Designing a minibinder against a bacterial multidrug transporter

Target sequence: MTKMLVHVHTGPQDPTKATLAFLVAATAAEEEDVSVFLAGDAVHLFAPETIASLEGQGTGRLRDHLQRIEKAGGTYYLSGKSAAARGYDDSILAERPASFAMPDVLVRLAREADCVLCY

Starting binder sequence: HDHDDDDDDEEEFQEYIQRLDRMMKRFISLMEEGRSDLQQLRNILKFIRRNLEELYEEFGPEYEDEYQELYDRFEELEEMFEEKQ

Predicted structure:
């Protein structure tokens, strides 16, 4: 099965680009092994109020994309440094298939992926 | 009844089973890599358990044998996780 990495830096200040990243990840997860790595302002996308409300122009709702990804077996990584810098602790992971990760994990995921998409 | 017909229910059930199967296989793959954060592995197991409970609530009596097979596989994953700790 093809491995795909979706690397997301865009936060909720750009709802269309942020939700597009997750729309693409959700679509790919139906056929591929998808990992999503959130860094920088993108870690805000996991905040419960953002998940509940974020919608892009023609790119759907964040909460719907997360549901599709998770049911398809996709997994998430949030930059531990980015999360700490923004005041999040591990409660932001909820019980999603997610963990905090450092840059070494991102580099490994990218090296092992057949395709890397960045948003 | 609350659902349209049996063909739609069967197709929906099979898609759901396939998606759960993917997450269980993802868990095994991450366990075998040996580099995965225990937090992620534990959260995957919690996700699988929740989805098995929801699947049973939606379809369980009609698909009891399929559900039991998935649940037995899930218990094996829990045992693998406990041995890794």
């Amino acid at each position: 099965m093809t491995k795909m990495l979706v690397h997301v830096h865009t936060g909720p200040q750009d709802p269309t680009k942020a939700t597009l990243a997750f729309l693409v990840a959700a679509t790919a997860a139906e056929e591929e092994d998808v990992s999503v790595f959130l860094a920088g302002d993108a870690v805000h996308l996991f905040a419960p109020e953002t998940i509940a409300s974020l919608e892009g122009q023609g790119t759907g709702r964040l909460r719907d994309h997360l549901q599709r990804i998770e049911k398809a077996g996709g997994t998430y990584y949030l930059s531990g440094k980015s999360a700490a810098a923004r005041g999040y602790d591990d409660s932001i992971l909820a019980e999603r298939p997610a963990s905090f990760a450092m840059p070494d994990v991102l580099v490994r995921l990218a090296r092992e992926a057949d395709c890397v998409l960045c948003y | 009844h609350d659902h349209d017909d049996d063909d739609d229910d069967e197709e929906e059930f099979q898609e759901y089973i396939q998606r759960l199967d993917r997450m269980m296989k993802r868990f095994i793959s991450l366990m075998e890599e040996g580099r995965s954060d225990l937090q992620q592995l534990r959260n995957i197991l919690k996700f699988i358990r929740r989805n098995l409970e929801e699947l049973y609530e939606e379809f369980g009596p009609e698909y009891e044998d399929e559900y039991q097979e998935l649940y037995d596989r899930f218990e094996e994953l829990e045992e693998m996780f406990e041995e890794k700790q």

All structures and outcomes described here are unverified predictions from a structural model, not measurements.

1. Q: In which direction do two changes to the binder, glutamine in place of both Asp37 and Lys46, push predicted binding? A: Downward. In the starting design, loop residue Asp37 rests against the target's Ser99, and Lys46, on the second helix, against its Glu95. The mutant cannot be placed reliably on the target, so its contacts offer no explanation. The starting design remains the current lead.

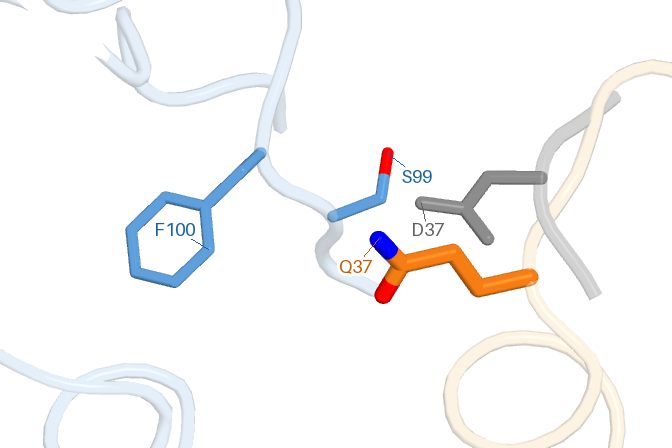
Glutamine in place of Asp37 near the target's Ser99 and Phe100, with the old side chain gray, the new one orange and target residues blue. These views use one predicted model apiece and draw its polar contacts as dashes; the text counts only contacts that most of the models share.

2. Q: Predicted gain, loss or no change from histidine in place of both Lys46 and Phe47? A: Loss. Phe47 lies against the target's Glu70 and Pro97, and the smaller, more polar histidine may cover that patch less well. This mutant's position is also uncertain, and it is dropped.

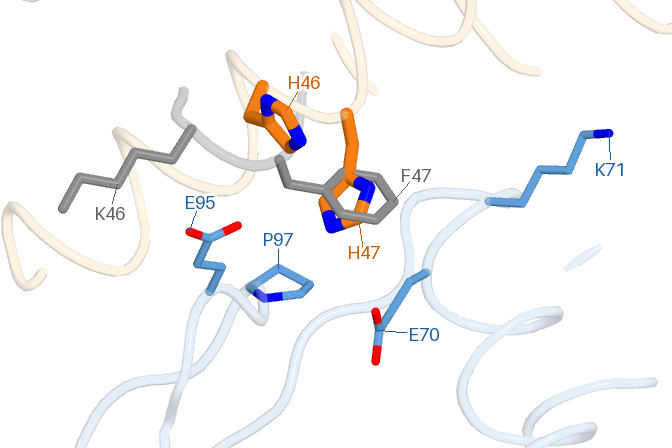
Histidine in place of Lys46 and Phe47, with the target's Glu70, Lys71, Glu95 and Pro97.

3. Q: Which way does modelled binding move with asparagine in place of Gln39, tyrosine in place of Asn43 and histidine in place of Lys46? A: Downward. On the second helix, position 39 trades contact with the target's Leu93 for backbone hydrogen bonds to its Arg96 and Ala98. Tyr43 lies along target residues 95 to 97 but lacks asparagine's bond to Ala98, and His46 lets go of Glu95. The new contacts apparently do not repay the losses, so the current lead stays.

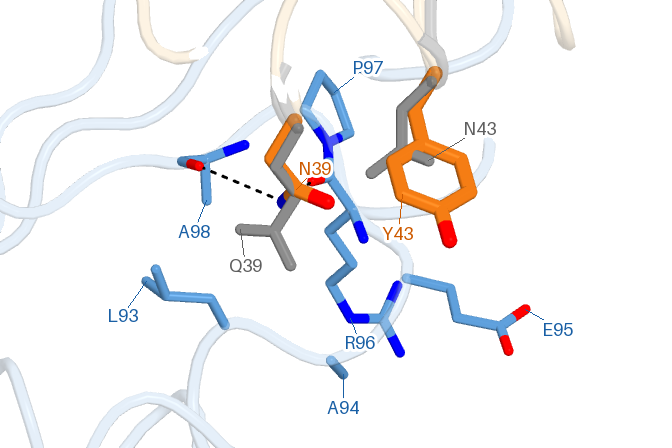
Tyrosine in place of Asn43 and asparagine in place of Gln39 beside target residues Leu93 to Ala98, with the old binder laid onto the new pose.

4. Q: In which direction do aspartate in place of Gln40 and methionine in place of Phe47 push predicted binding? A: Sharply downward. Gln40, on the second helix, hydrogen-bonds to the target's Tyr77 and Tyr76 backbone and touches its Ala98 and Ser99. Burying a short, charged side chain there is probably costly, though the mutant finds no dependable placement to confirm this. Neither change is kept.

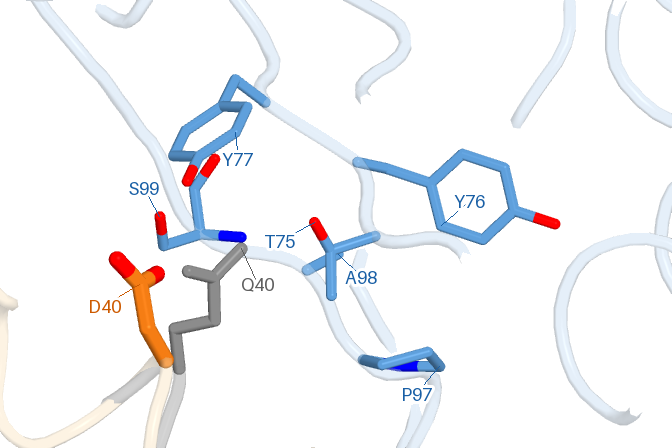
Aspartate in place of Gln40 near the target's Tyr76, Tyr77, Ala98 and Ser99, with the mutant laid onto the earlier pose.

5. Q: Predicted gain, loss or no change from glutamine in place of Arg19 and leucine in place of Gln40? A: A large gain. Leu40 gives up the hydrogen bonds and nestles among the target's Thr75, Tyr77, Pro97, Ala98 and Ser99, suggesting that this site rewards nonpolar packing. On the first helix, Gln19 still touches the target's Lys71, without putting a positive charge beside it. Either change may contribute, and both enter the new current lead.

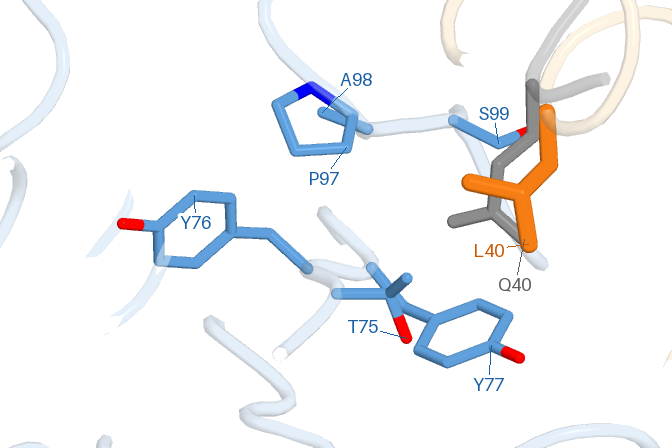
Leucine in place of Gln40 among the target's Thr75, Tyr77, Pro97, Ala98 and Ser99.

6. Q: Which way does modelled binding move with valine in place of Arg22 and leucine in place of Lys46? A: Nowhere; it stays about flat. Val22, on the first helix, keeps arginine's contact with the target's Ala72, and Leu46 keeps lysine's with its Glu95. Neither positive charge seems essential, but the current lead stands.

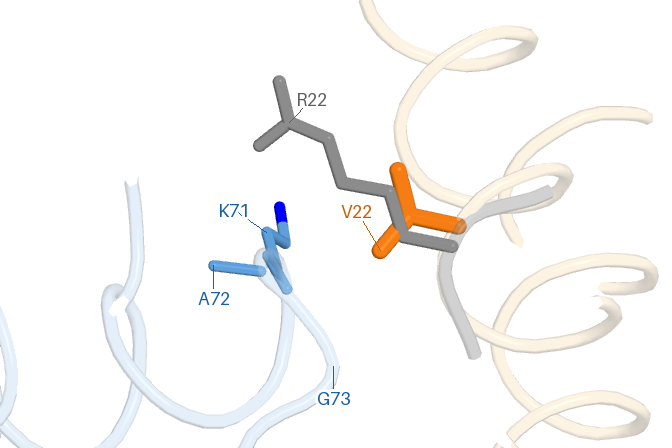
Valine in place of Arg22 beside the target's Lys71, Ala72 and Gly73.

7. Q: In which direction does arginine in place of both Lys46 and Phe47 push predicted binding? A: Sharply downward. Arg47 forms a salt bridge with the target's Glu70, but leaves its Pro97 and comes near its positive Arg96. Arg46 only grazes the target's Glu95, and the binder's Met23 loses contacts too. A salt bridge seems a poor exchange for a ring against proline, and the mutant is dropped.

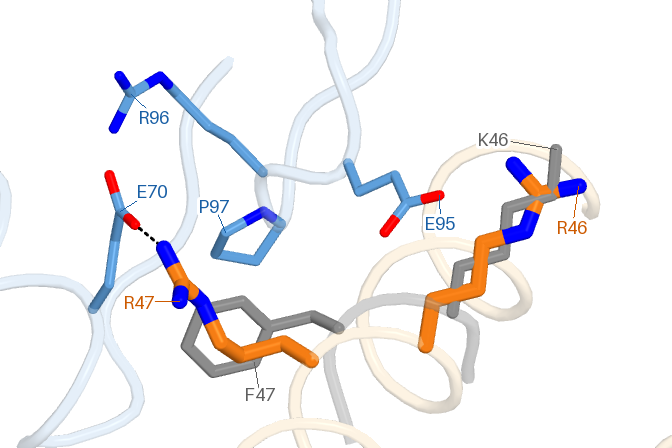
Arginine in place of Lys46 and Phe47, with the target's Glu70, Glu95, Arg96 and Pro97.

8. Q: Predicted gain, loss or no change from methionine in place of both Leu40 and Phe47? A: Essentially no change. Each methionine touches the same target residues as its predecessor, as a flexible nonpolar chain plausibly can. The binder's Arg22 gains backbone hydrogen bonds while its Met23 loses contacts. The current lead is retained, and aspartate now looks the likelier cause of mutant 4's decline.

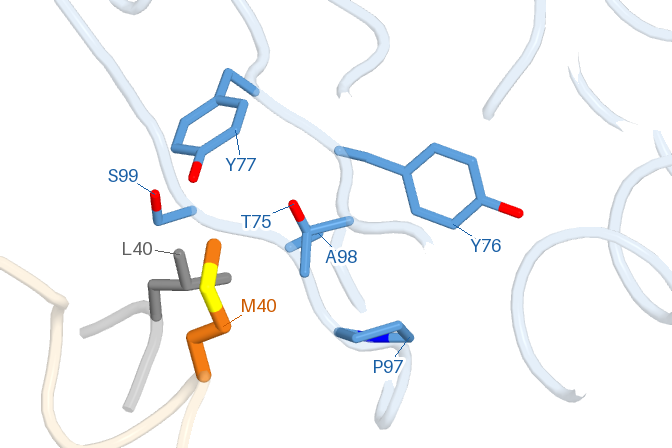
Methionine in place of Leu40 among the target's Thr75, Tyr77, Pro97, Ala98 and Ser99.

9. Q: Which way does modelled binding move with lysine in place of Arg22 and leucine in place of Glu33? A: Hardly anywhere. Lys22 preserves the contact with the target's Ala72. Leu33, at the end of the first helix, loses glutamate's salt bridge to the target's Lys3, which therefore seems to contribute little. Neither change is carried forward.

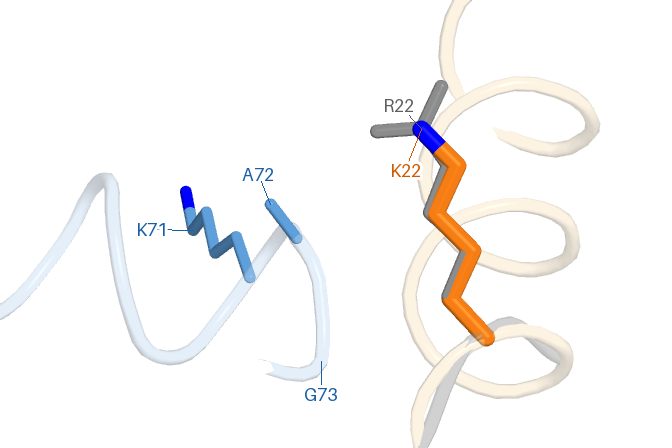
Lysine in place of Arg22 beside the target's Lys71, Ala72 and Gly73.

10. Q: In which direction do asparagine in place of Phe47 and histidine in place of Arg50 push predicted binding? A: Sharply downward. Asn47 still touches the target's Pro97, but leaves Glu70 and hydrogen-bonds to the backbone of Gly73 and Gly74. His50, a turn further along the second helix, loses arginine's salt bridge to the target's Glu95. The binder shifts and sheds first-helix contacts, suggesting that the original pair helps hold it in position. The current lead stays.

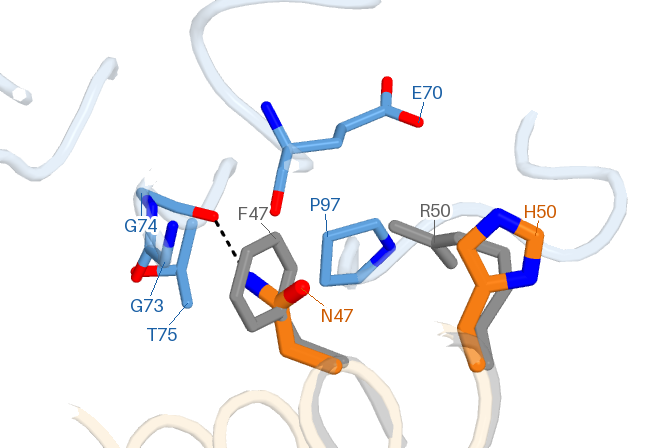
Asparagine in place of Phe47 and histidine in place of Arg50, with the target's Glu70, Gly73, Gly74 and Pro97 and the old binder laid onto the new pose.

11. Q: Predicted gain, loss or no change from lysine in place of Gln19, isoleucine in place of Leu40 and methionine in place of Phe47? A: A large loss. Lys19 scarcely meets the target's Lys71, perhaps through charge repulsion. Ile40, which branches nearer the backbone than leucine, loses the target's Ser99. Met47 keeps its position's contacts and was tolerated in mutant 8, so suspicion falls on the other two changes. None is kept.

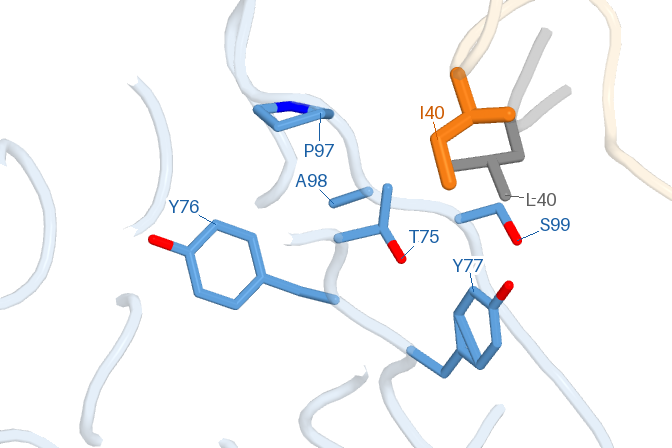
Isoleucine in place of Leu40 near the target's Thr75, Tyr77, Pro97, Ala98 and Ser99.

12. Q: Which way does modelled binding move with lysine in place of Arg22, arginine in place of Lys46 and isoleucine in place of Phe47? A: Steeply downward. Lys22 only brushes the target's Ala29, Glu30 and Ala72, Arg46 loses its Glu95, and Ile47 reaches its Pro97 but not Glu70. Since mutant 9 tolerated Lys22, the second-helix changes are the likelier cause, and nonpolar character alone may not suffice at position 47. The mutant is dropped.

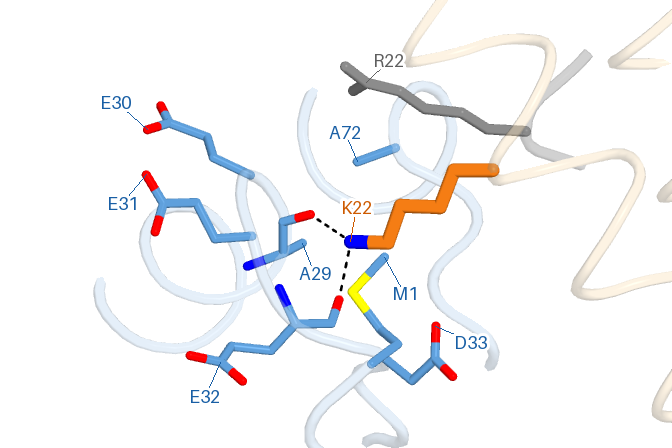
Lysine in place of Arg22, with the target's Met1, Ala29 to Asp33, and Ala72.

13. Q: In which direction do glutamine in place of Met23 and tyrosine in place of Phe47 push predicted binding? A: Upward. On the first helix, Met23 touched the target's Glu70, Gly73 and Pro97; Gln23 instead rests against its Lys71 and hydrogen-bonds to that residue's backbone. Tyr47 keeps an aromatic ring against the target's Glu70 and Pro97. The new bond and retained ring may outweigh a few contacts lost by the binder's Gln39 and Leu40. Both changes join the current lead.

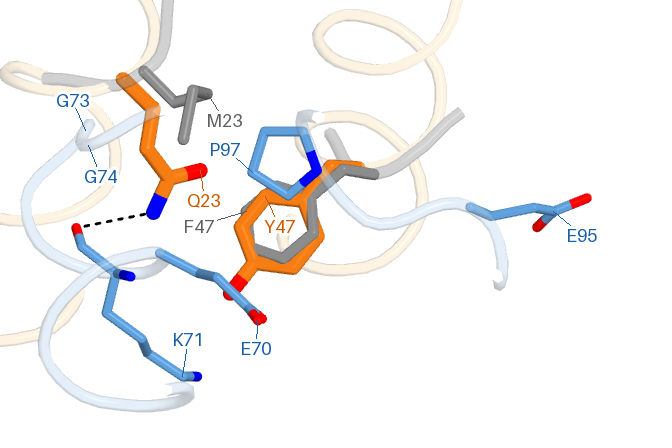
Glutamine in place of Met23 and tyrosine in place of Phe47, with the target's Glu70, Lys71, Gly73 and Pro97.

14. Q: Predicted gain, loss or no change from glutamate in place of Arg26 and valine in place of Glu54? A: Loss. From the first helix, Arg26 hydrogen-bonds to the target's Ser35 and Thr75 and the backbone of its Val34 and Gly73. Glu26 loses all these bonds and sits near the target's negative Asp33. Val54, on the second helix, gives up only a faint contact with the target's Lys71, so position 26 probably matters more. The current lead stands.

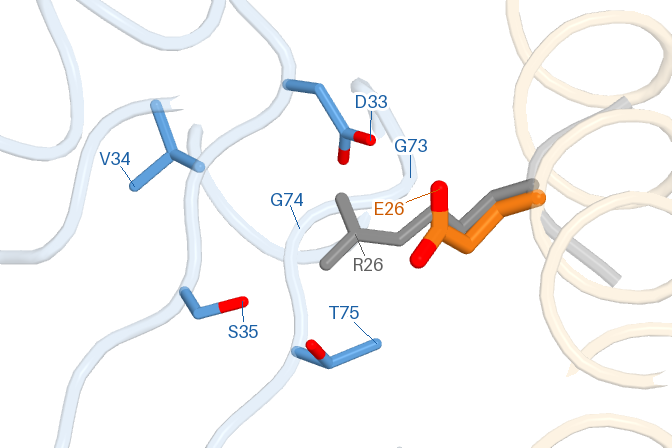
Glutamate in place of Arg26, with the target's Asp33, Val34, Ser35, Gly73 and Thr75.

15. Q: Which way does modelled binding move with isoleucine in place of Gln23, glutamate in place of Arg26 and tyrosine in place of Leu40? A: Steeply downward. Isoleucine cannot make glutamine's bond to the target's Lys71, glutamate cannot donate arginine's hydrogen bonds, and tyrosine may crowd the target's Thr75, Tyr77 and Ala98. These are guesses, because the mutant has no trustworthy placement. It is dropped.

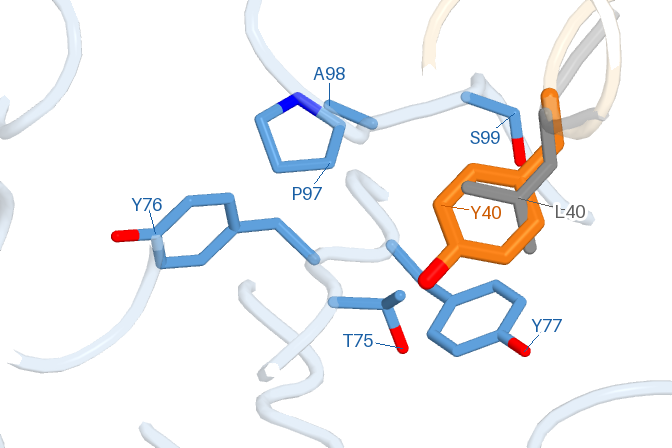
Tyrosine in place of Leu40 near the target's Thr75, Tyr77 and Ala98, with the mutant laid onto the earlier pose.

16. Q: In which direction do threonine in place of Asn43 and histidine in place of Arg50 push predicted binding? A: Downward. Thr43 preserves the hydrogen bond to the target's Ala98 backbone. His50 again loses the salt bridge to its Glu95, a plausible cause, although the binder's Arg26 also loses its bond to the target's Gly73. The current lead stays.

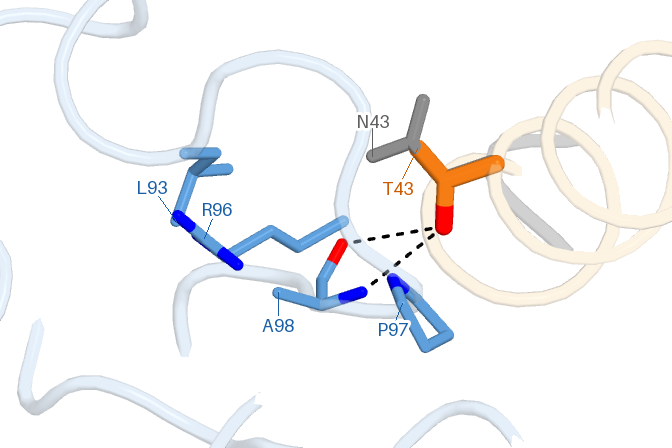
Threonine in place of Asn43, with the target's Leu93, Arg96, Pro97 and Ala98.

17. Q: Predicted gain, loss or no change from lysine in place of Arg35, glycine in place of Asp65 and valine in place of Leu70? A: Gain. In the current lead, loop residue Arg35 makes no lasting contact, whereas Lys35 lies against the target's Arg108 and forms a salt bridge with its Glu112. That may explain the gain. Binder positions 65 and 70, far along the second helix, stay off the interface, so contacts cannot reveal their part. All three changes enter the current lead.

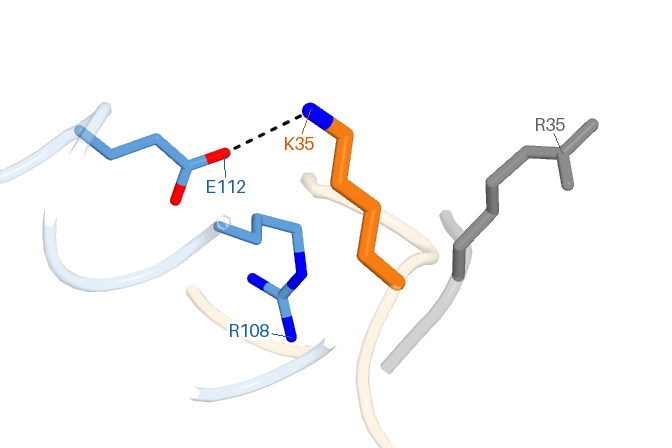
Lysine in place of Arg35, with the target's Arg108 and Glu112.

18. Q: Which way does modelled binding move with asparagine in place of Gln19 and glutamate in place of Arg26? A: Downward. Asn19 keeps its position's contact with the target's Lys71. Glu26 once more forfeits arginine's hydrogen bonds and approaches the target's Asp33, making it the likelier cause. Neither change is kept.

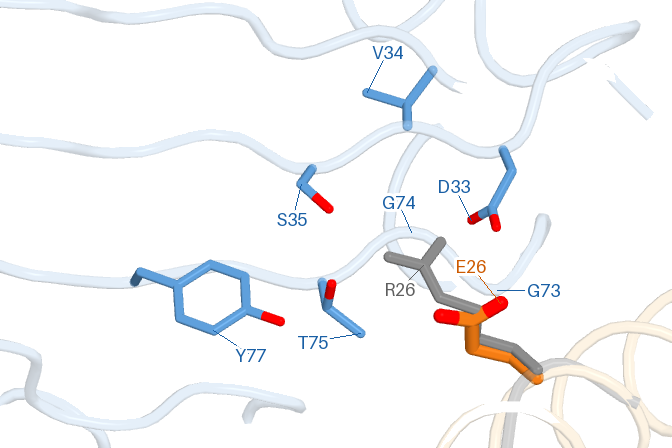
Glutamate in place of Arg26, with the target's Asp33, Val34, Ser35, Gly73, Thr75 and Tyr77.

The best design overall is mutant 17, predicted to bind far better than the start. It carries Gln19, Gln23, Lys35, Leu40, Tyr47, Gly65 and Val70.

Final binder sequence: HDHDDDDDDEEEFQEYIQQLDRQMKRFISLMEEGKSDLQLLRNILKYIRRNLEELYEEFGPEYEGEYQEVYDRFEELEEMFEEKQ

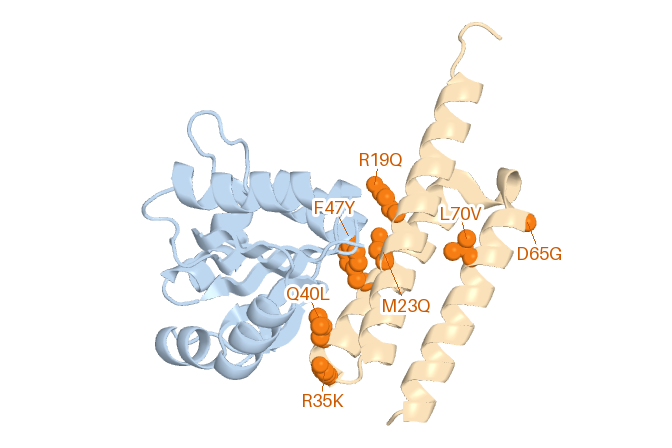
The whole final complex, with the target pale blue, the binder pale orange and the side chains that differ from the start as orange spheres.

For this target, the predictions favor a nonpolar center ringed by hydrogen bonds and salt bridges, though changes came in groups and individual roles are inferred. Binder position 40 suits leucine or methionine against the target's Thr75, Tyr77 and Ala98. Position 47 suits tyrosine, phenylalanine or methionine, spanning its Glu70 and Pro97. Position 26 favors arginine, bonded to the target's Val34, Ser35, Gly73 and Thr75. Around these, the predictions favor neutral glutamines at 19 and 23 beside the target's Lys71, lysine at 35 for its Glu112, asparagine at 43 for its Ala98 backbone and arginine at 50 for its Glu95. Positions 22 and 33 appear forgiving.

The predictions disfavor mutants with lysine at 19; glutamate at 26; aspartate, isoleucine or tyrosine at 40; arginine, histidine, asparagine or isoleucine at 47; or histidine at 50.